User: The target is a cupin domain-containing protein from Rivihabitans pingtungensis, possibly just one domain of it: MLESVRFAGQCVELWHWQLAPGVTYEAEPDPPGSQEMLYIISGELVLTLDGLLRPLVTGTSIAFASDQPYRFHNPGPFMLRFSKNVLLAAE

The starting binder is a nanobody: QVQLQESGGGLVQPGGSLRLSCAASGSTSSIKFRGWYRQDPGKGRELVALINRYDSPSYAGSVKGRFTISRDNAKNTVYLEMSSLKPEDTAVYYCNARTQKGGGRAENFWGQGTQVTVSS

Where does it sit?

Expert: It covers a strand surface bearing target V46, L53, P55 and V57, along with nearby E44 and the loop holding P75 and P77. The binder uses all three CDRs and some framework, including L47 against target L53 and P55. Numbering is sequential along each chain, not by an antibody scheme. Nothing here is measured in a lab: both the structures and the effects of mutations are computed.

User: What does the binder candidate Y54W/S58I/Q100D do?

Expert: Predicted binding is sharply reduced. In CDR2, Y54 originally rests on target P77 and S58 on L53, while Q100 in CDR3 meets V57 and T58. The candidate enlarges the first two and puts a charge beside a hydrophobic valine. It has no reliable pose, and any of the three could be responsible.

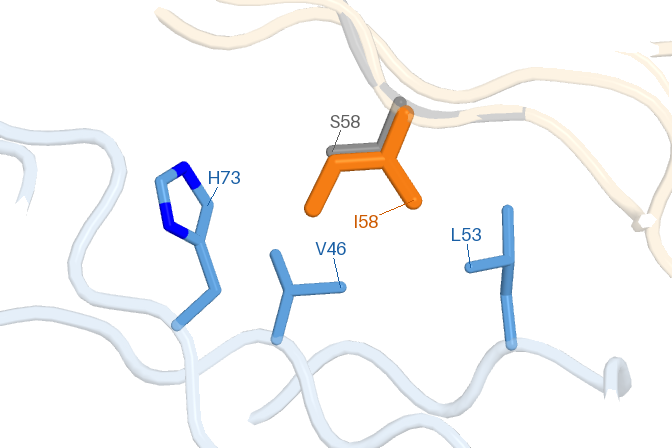
S58I overlaid on the earlier pose near target V46, L53 and H73, with the old side chain gray, the new one orange and target residues blue. Dashes in these pictures mark polar contacts in a single prediction; the text counts only contacts that most of the models share.

User: What about Y54S/G104A?

Expert: This pair is predicted to impair binding severely, leaving the placement uncertain. Serine removes the ring lying against target P77, and alanine restricts the CDR3 backbone where G104 grazes target G59 and T60. Either could matter.

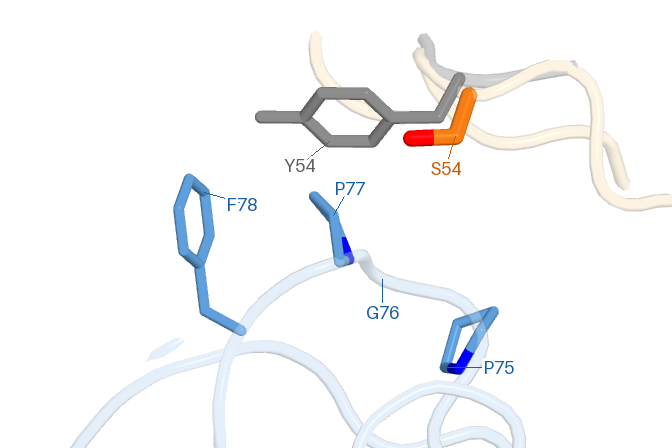
Y54S overlaid on the earlier pose beside target P75, G76, P77 and F78.

User: And N52Y/S56L/Y59W, all in CDR2?

Expert: Predicted binding falls steeply. Binder N52 hydrogen-bonds to the backbone of target P75, S56 sits against that proline, and Y59 only brushes target L53. Three larger side chains may crowd this edge, though there is no dependable pose to confirm it.

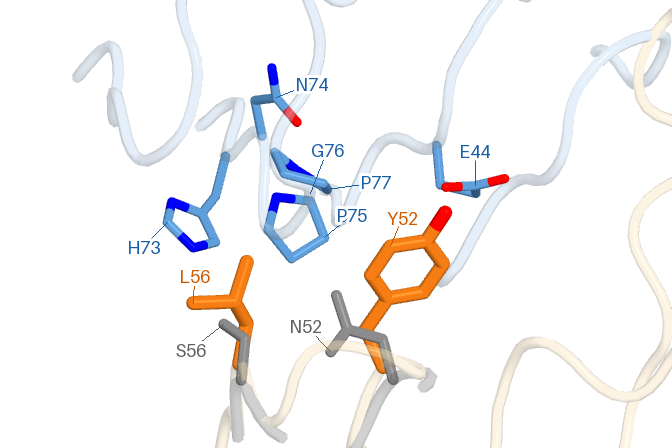
N52Y/S56L overlaid on the earlier pose near target E44, H73, P75 and P77.

User: How does F33L/R98K/G104S fare?

Expert: Predicted binding is greatly reduced, with no convincing complex. F33 in CDR1 has the broadest reach of any binder residue, touching target E44, V46, P55, V57 and P75. Leucine may not fill that space. However, lysine also replaces the CDR3 arginine lying on target P55 and V57, and G104 gains a side chain, so the cause is unresolved.

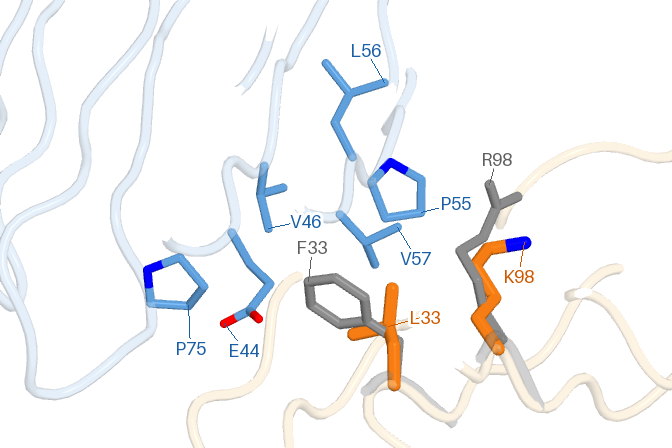
F33L/R98K overlaid on the earlier pose among target E44, V46, P55, V57 and P75.

User: What happens with S56D alone?

Expert: It is predicted to impair binding heavily. The small, neutral serine against target P75 becomes a carboxylate, and no trustworthy pose emerges. Partly burying a charge could be costly in this design, but that is only an inference.

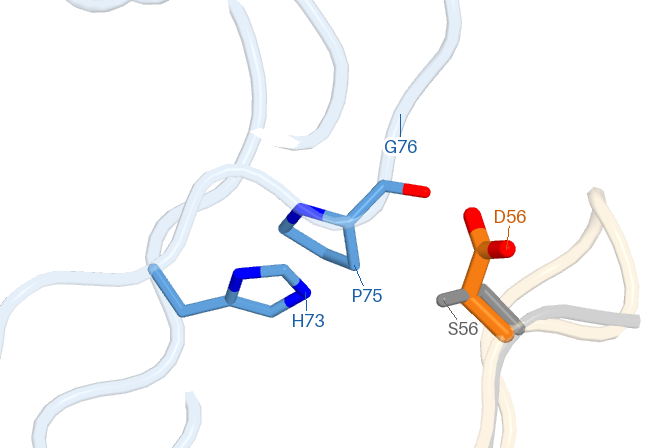
S56D overlaid on the earlier pose near target H73, P75 and G76.

User: What about F33S/N52M?

Expert: Predicted binding is much reduced, and the binder finds no clear placement. Serine gives up the ring in the hydrophobic patch, while methionine lacks the amide suited to bonding with the target P75 backbone. Both losses are plausible causes.

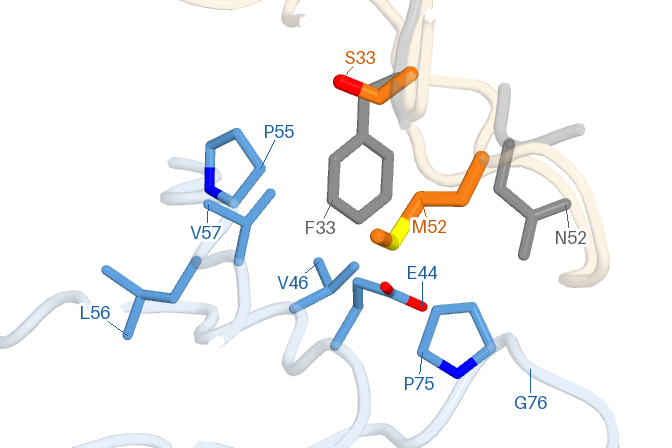
F33S/N52M overlaid on the earlier pose near target E44, V46, P55, V57 and P75.

User: And F33M/Y54H?

Expert: A large drop in binding is predicted, without a reliable pose. Methionine is hydrophobic but lacks the flat, rigid face F33 presents around target V46 and P55. Histidine offers target P77 a smaller, more polar ring. Their effects cannot be separated.

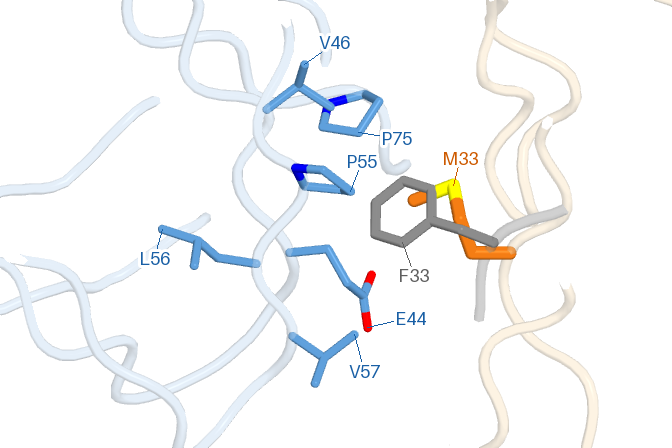
F33M overlaid on the earlier pose among target V46, P55, V57 and P75.

User: What does A106T do in CDR3?

Expert: Predicted binding is reduced. Threonine only skims target V57 and T60, as alanine does. Elsewhere, binder R98 loses its contact with target P55, and binder framework E46 gains one with target L52. That suggests a small shift in seating, though the contacts do not clearly explain the decline.

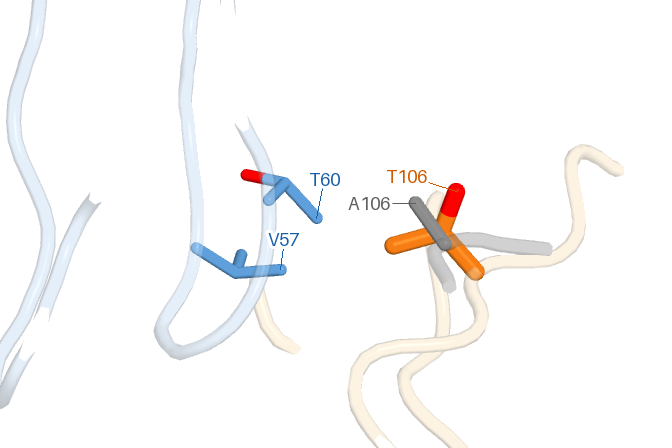
A106T beside target V57 and T60.

User: How about N52W alone?

Expert: It is predicted to impair binding severely, with no credible pose. A compact amide bonded to the target P75 backbone becomes a bulky indole. This single mutation shows that the position is sensitive, probably through crowding, loss of that bond, or both.

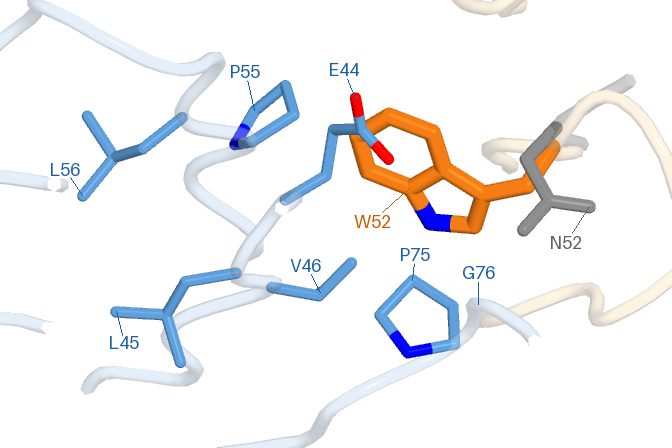
N52W overlaid on the earlier pose near target E44, V46, P55 and P75.

User: And Y59R/G104K/A106V?

Expert: Predicted binding drops sharply. The original residues make only glancing contacts: Y59 with target L53, G104 with G59 and T60, and A106 with V57 and T60. Added positive charge or a more constrained CDR3 might interfere, but with the pose undetermined, the contacts offer little explanation.

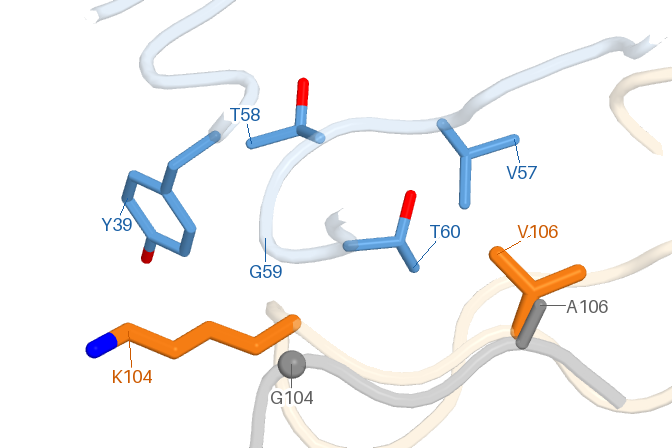
G104K/A106V overlaid on the earlier pose near target V57, T58, G59 and T60.

User: What does F33W do on its own?

Expert: Predicted binding is greatly reduced, and no dependable complex forms in the prediction. Tryptophan keeps an aromatic face but needs more room between target V46, P55, V57 and P75. This suggests that the site requires a particular shape as well as hydrophobicity.

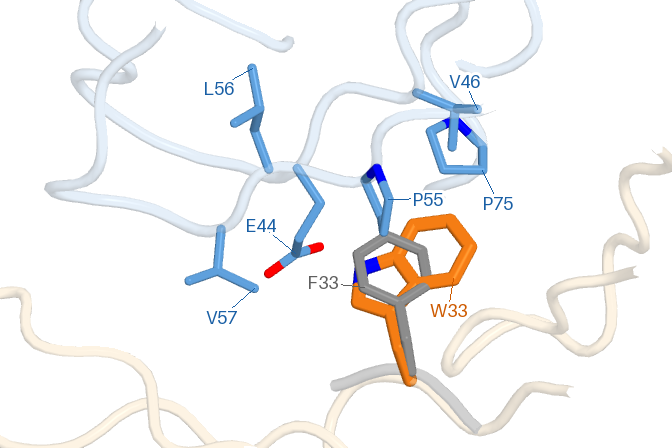
F33W overlaid on the earlier pose among target E44, V46, P55, V57 and P75.

User: What about K32V/R53D?

Expert: Predicted binding is improved, making this the running best. In CDR1, K32 touches target V57, whereas V32 packs against both V57 and E44. Position 53 in CDR2 has no lasting target contact as either arginine or aspartate. Binder N52 gains a hydrogen bond to target E44, while R98 loses contact with P55. A compact hydrophobic residue may suit this edge better than lysine, but the pair also makes the binder less positive, so neither mutation gets sole credit.

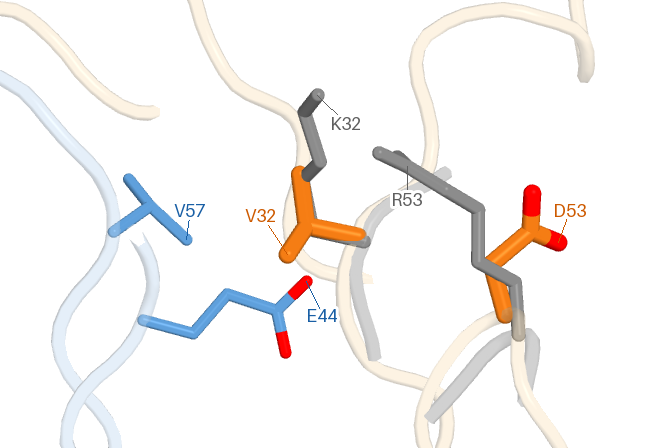
K32V/R53D with target E44 and V57.

User: With those carried forward, what does F33Y/Y59R do?

Expert: It is predicted to impair binding heavily, leaving no reliable pose. Tyrosine adds a hydroxyl to the ring enclosed by target V46, P55, V57 and P75, where it may lack room or a bonding partner. Y59R replaces an aromatic residue at the margin near target L53 and could also be responsible.

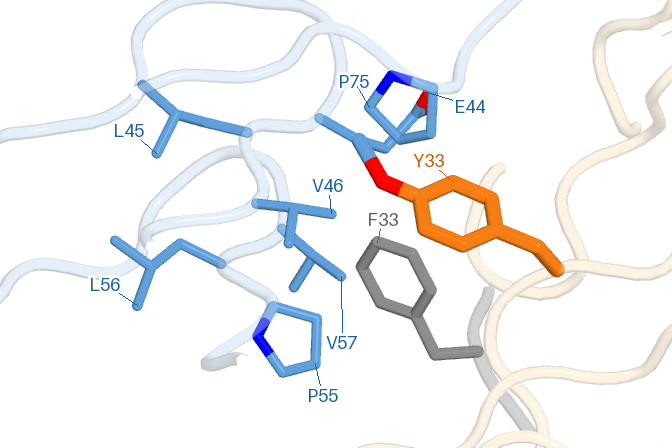
F33Y among target E44, V46, P55, V57 and P75.

User: And R98L?

Expert: This mutation is predicted to improve binding and joins K32V/R53D in the running best. R98 reaches only target V57 in the preceding design, while leucine contacts both P55 and V57. Binder Q100 loses its contact with target T58. The gain belongs to R98L, plausibly because an uncharged, hydrophobic side chain suits a proline and valine surface better than arginine does.

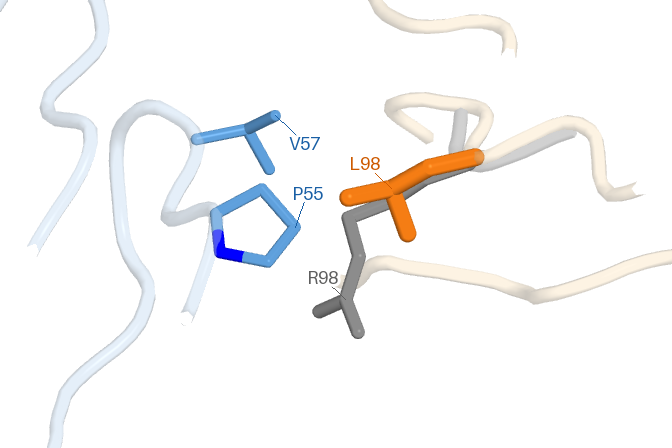
R98L beside target P55 and V57.

User: What does S58D add?

Expert: Predicted binding is essentially unchanged, so the mutation is not kept. In the running best, S58 just brushes target V46, L53 and H73. Aspartate packs against L53, and binder Q100 gains a hydrogen bond to the target T58 backbone. The position tolerates a charge, but extra contacts do not guarantee a better prediction.

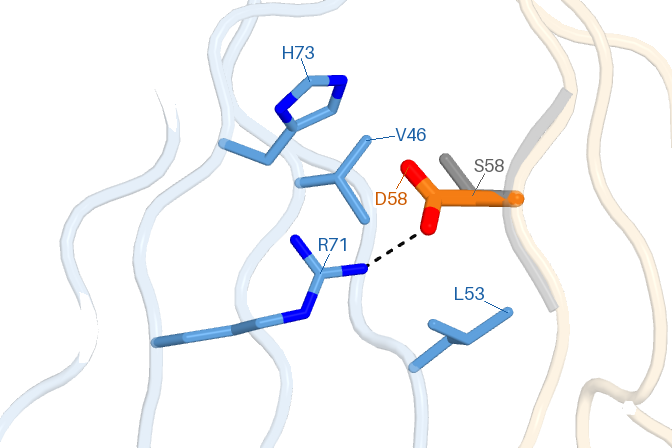
S58D near target V46, L53, R71 and H73.

User: How does S56D/G103P/A106T fare?

Expert: Predicted binding is improved, and all three mutations enter the running best. S56 packs against target P75 and hydrogen-bonds to its backbone. D56 keeps the packing but bonds to target H73 instead, also resting against it. G103 has no consistent contact, whereas P103 lies on target T58. Binder Q100 and G104 both gain hydrogen bonds to the T58 backbone, G104 through its own backbone. T106 still only skims target V57 and T60, and L98 loses contact with P55 and V57.

Proline may stiffen CDR3 in a shape that fits T58, but no candidate isolates it. S56D and A106T each reduce predicted binding alone in the starting design, so their effects appear to depend on the surrounding sequence.

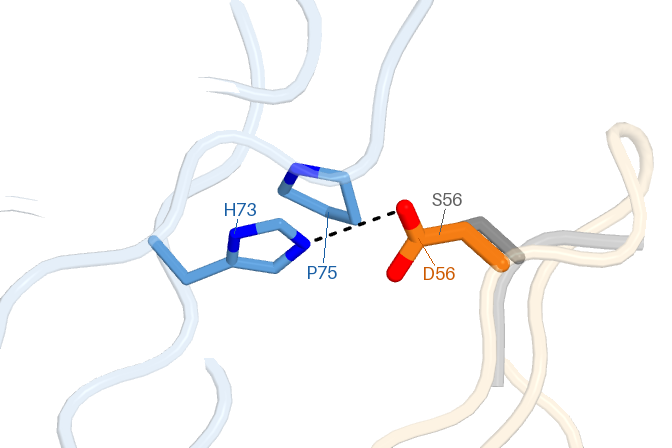
S56D beside target H73 and P75.

User: What about F33K/N52T/G104A?

Expert: Predicted binding is sharply reduced, with no convincing placement. Lysine brings a charge into the hydrophobic patch F33 fills, threonine may be too short to reach the target P75 backbone, and alanine could distort the CDR3 backbone bonded to target T58. Any of these might account for it.

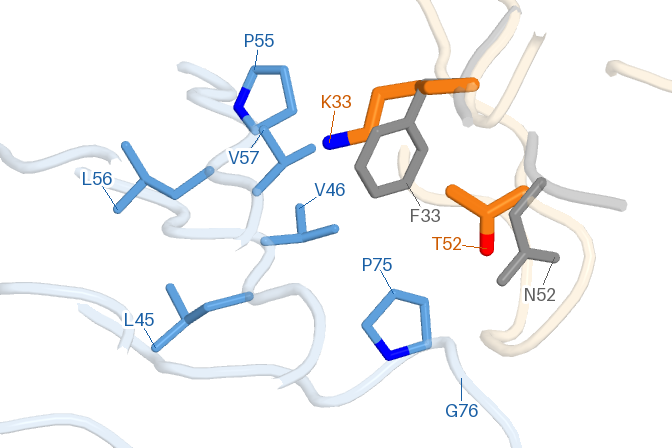
F33K/N52T overlaid on the earlier pose near target V46, P55, V57 and P75.

User: And L50G/D56E?

Expert: The pair is predicted to impair binding severely, and the pose becomes uncertain. Glycine removes the CDR2 side chain covering target V46 and P55. Glutamate keeps the charge of D56 but is longer, which could spoil the hydrogen bond to target H73. Neither change is isolated.

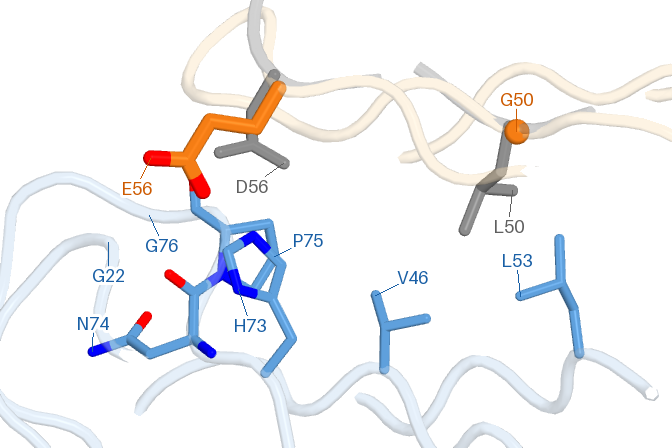
L50G/D56E overlaid on the earlier pose near target V46, L53, H73 and P75.

User: Which design is best overall?

Expert: The one carrying K32V/R53D/S56D/R98L/G103P/A106T, with a confidently modelled interface and predicted binding greatly improved over the start.

Its sequence is: QVQLQESGGGLVQPGGSLRLSCAASGSTSSIVFRGWYRQDPGKGRELVALINDYDDPSYAGSVKGRFTISRDNAKNTVYLEMSSLKPEDTAVYYCNALTQKGPGRTENFWGQGTQVTVSS

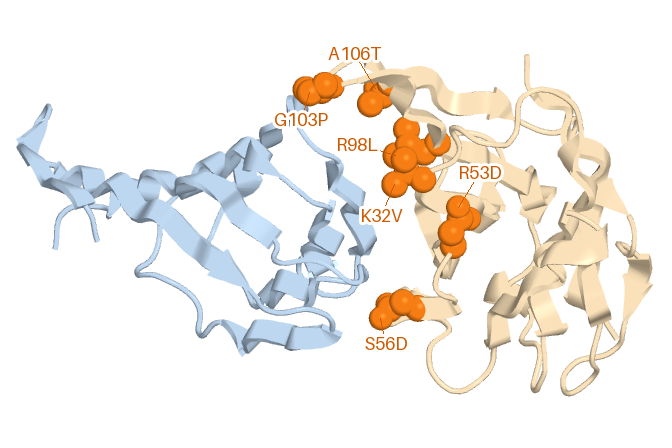
The whole final complex, with the target pale blue, the binder pale orange and side chains that differ from the start shown as orange spheres.

User: What does this target want from a binder?

Expert: The predictions favor hydrophobic cover for target V46, L53, P55 and V57, supplied by phenylalanine at binder position 33, leucines at 47 and 50, and valine at 32. Leucine is preferred to arginine at 98, although its direct contacts do not persist in the final design.

Around that core, they favor well-placed hydrogen bonds: binder N52 to the target P75 backbone, D56 to H73, and Q100 and G104 to the T58 backbone. Binder Y54 rests on target P77 and P103 on T58. The framework adds a backbone bond from binder G61 to target G51, while binder K64 remains near the like charge of target R71, an untested pairing.

The clearest things to avoid are tryptophans at 33 and 52. Every candidate altering F33, N52, Y54 or G104 greatly reduces predicted binding, so keeping them is the cautious choice, though Y54 and G104 never change alone. D56 and T106 are favored only as part of the full combination and should not be assumed to help on their own.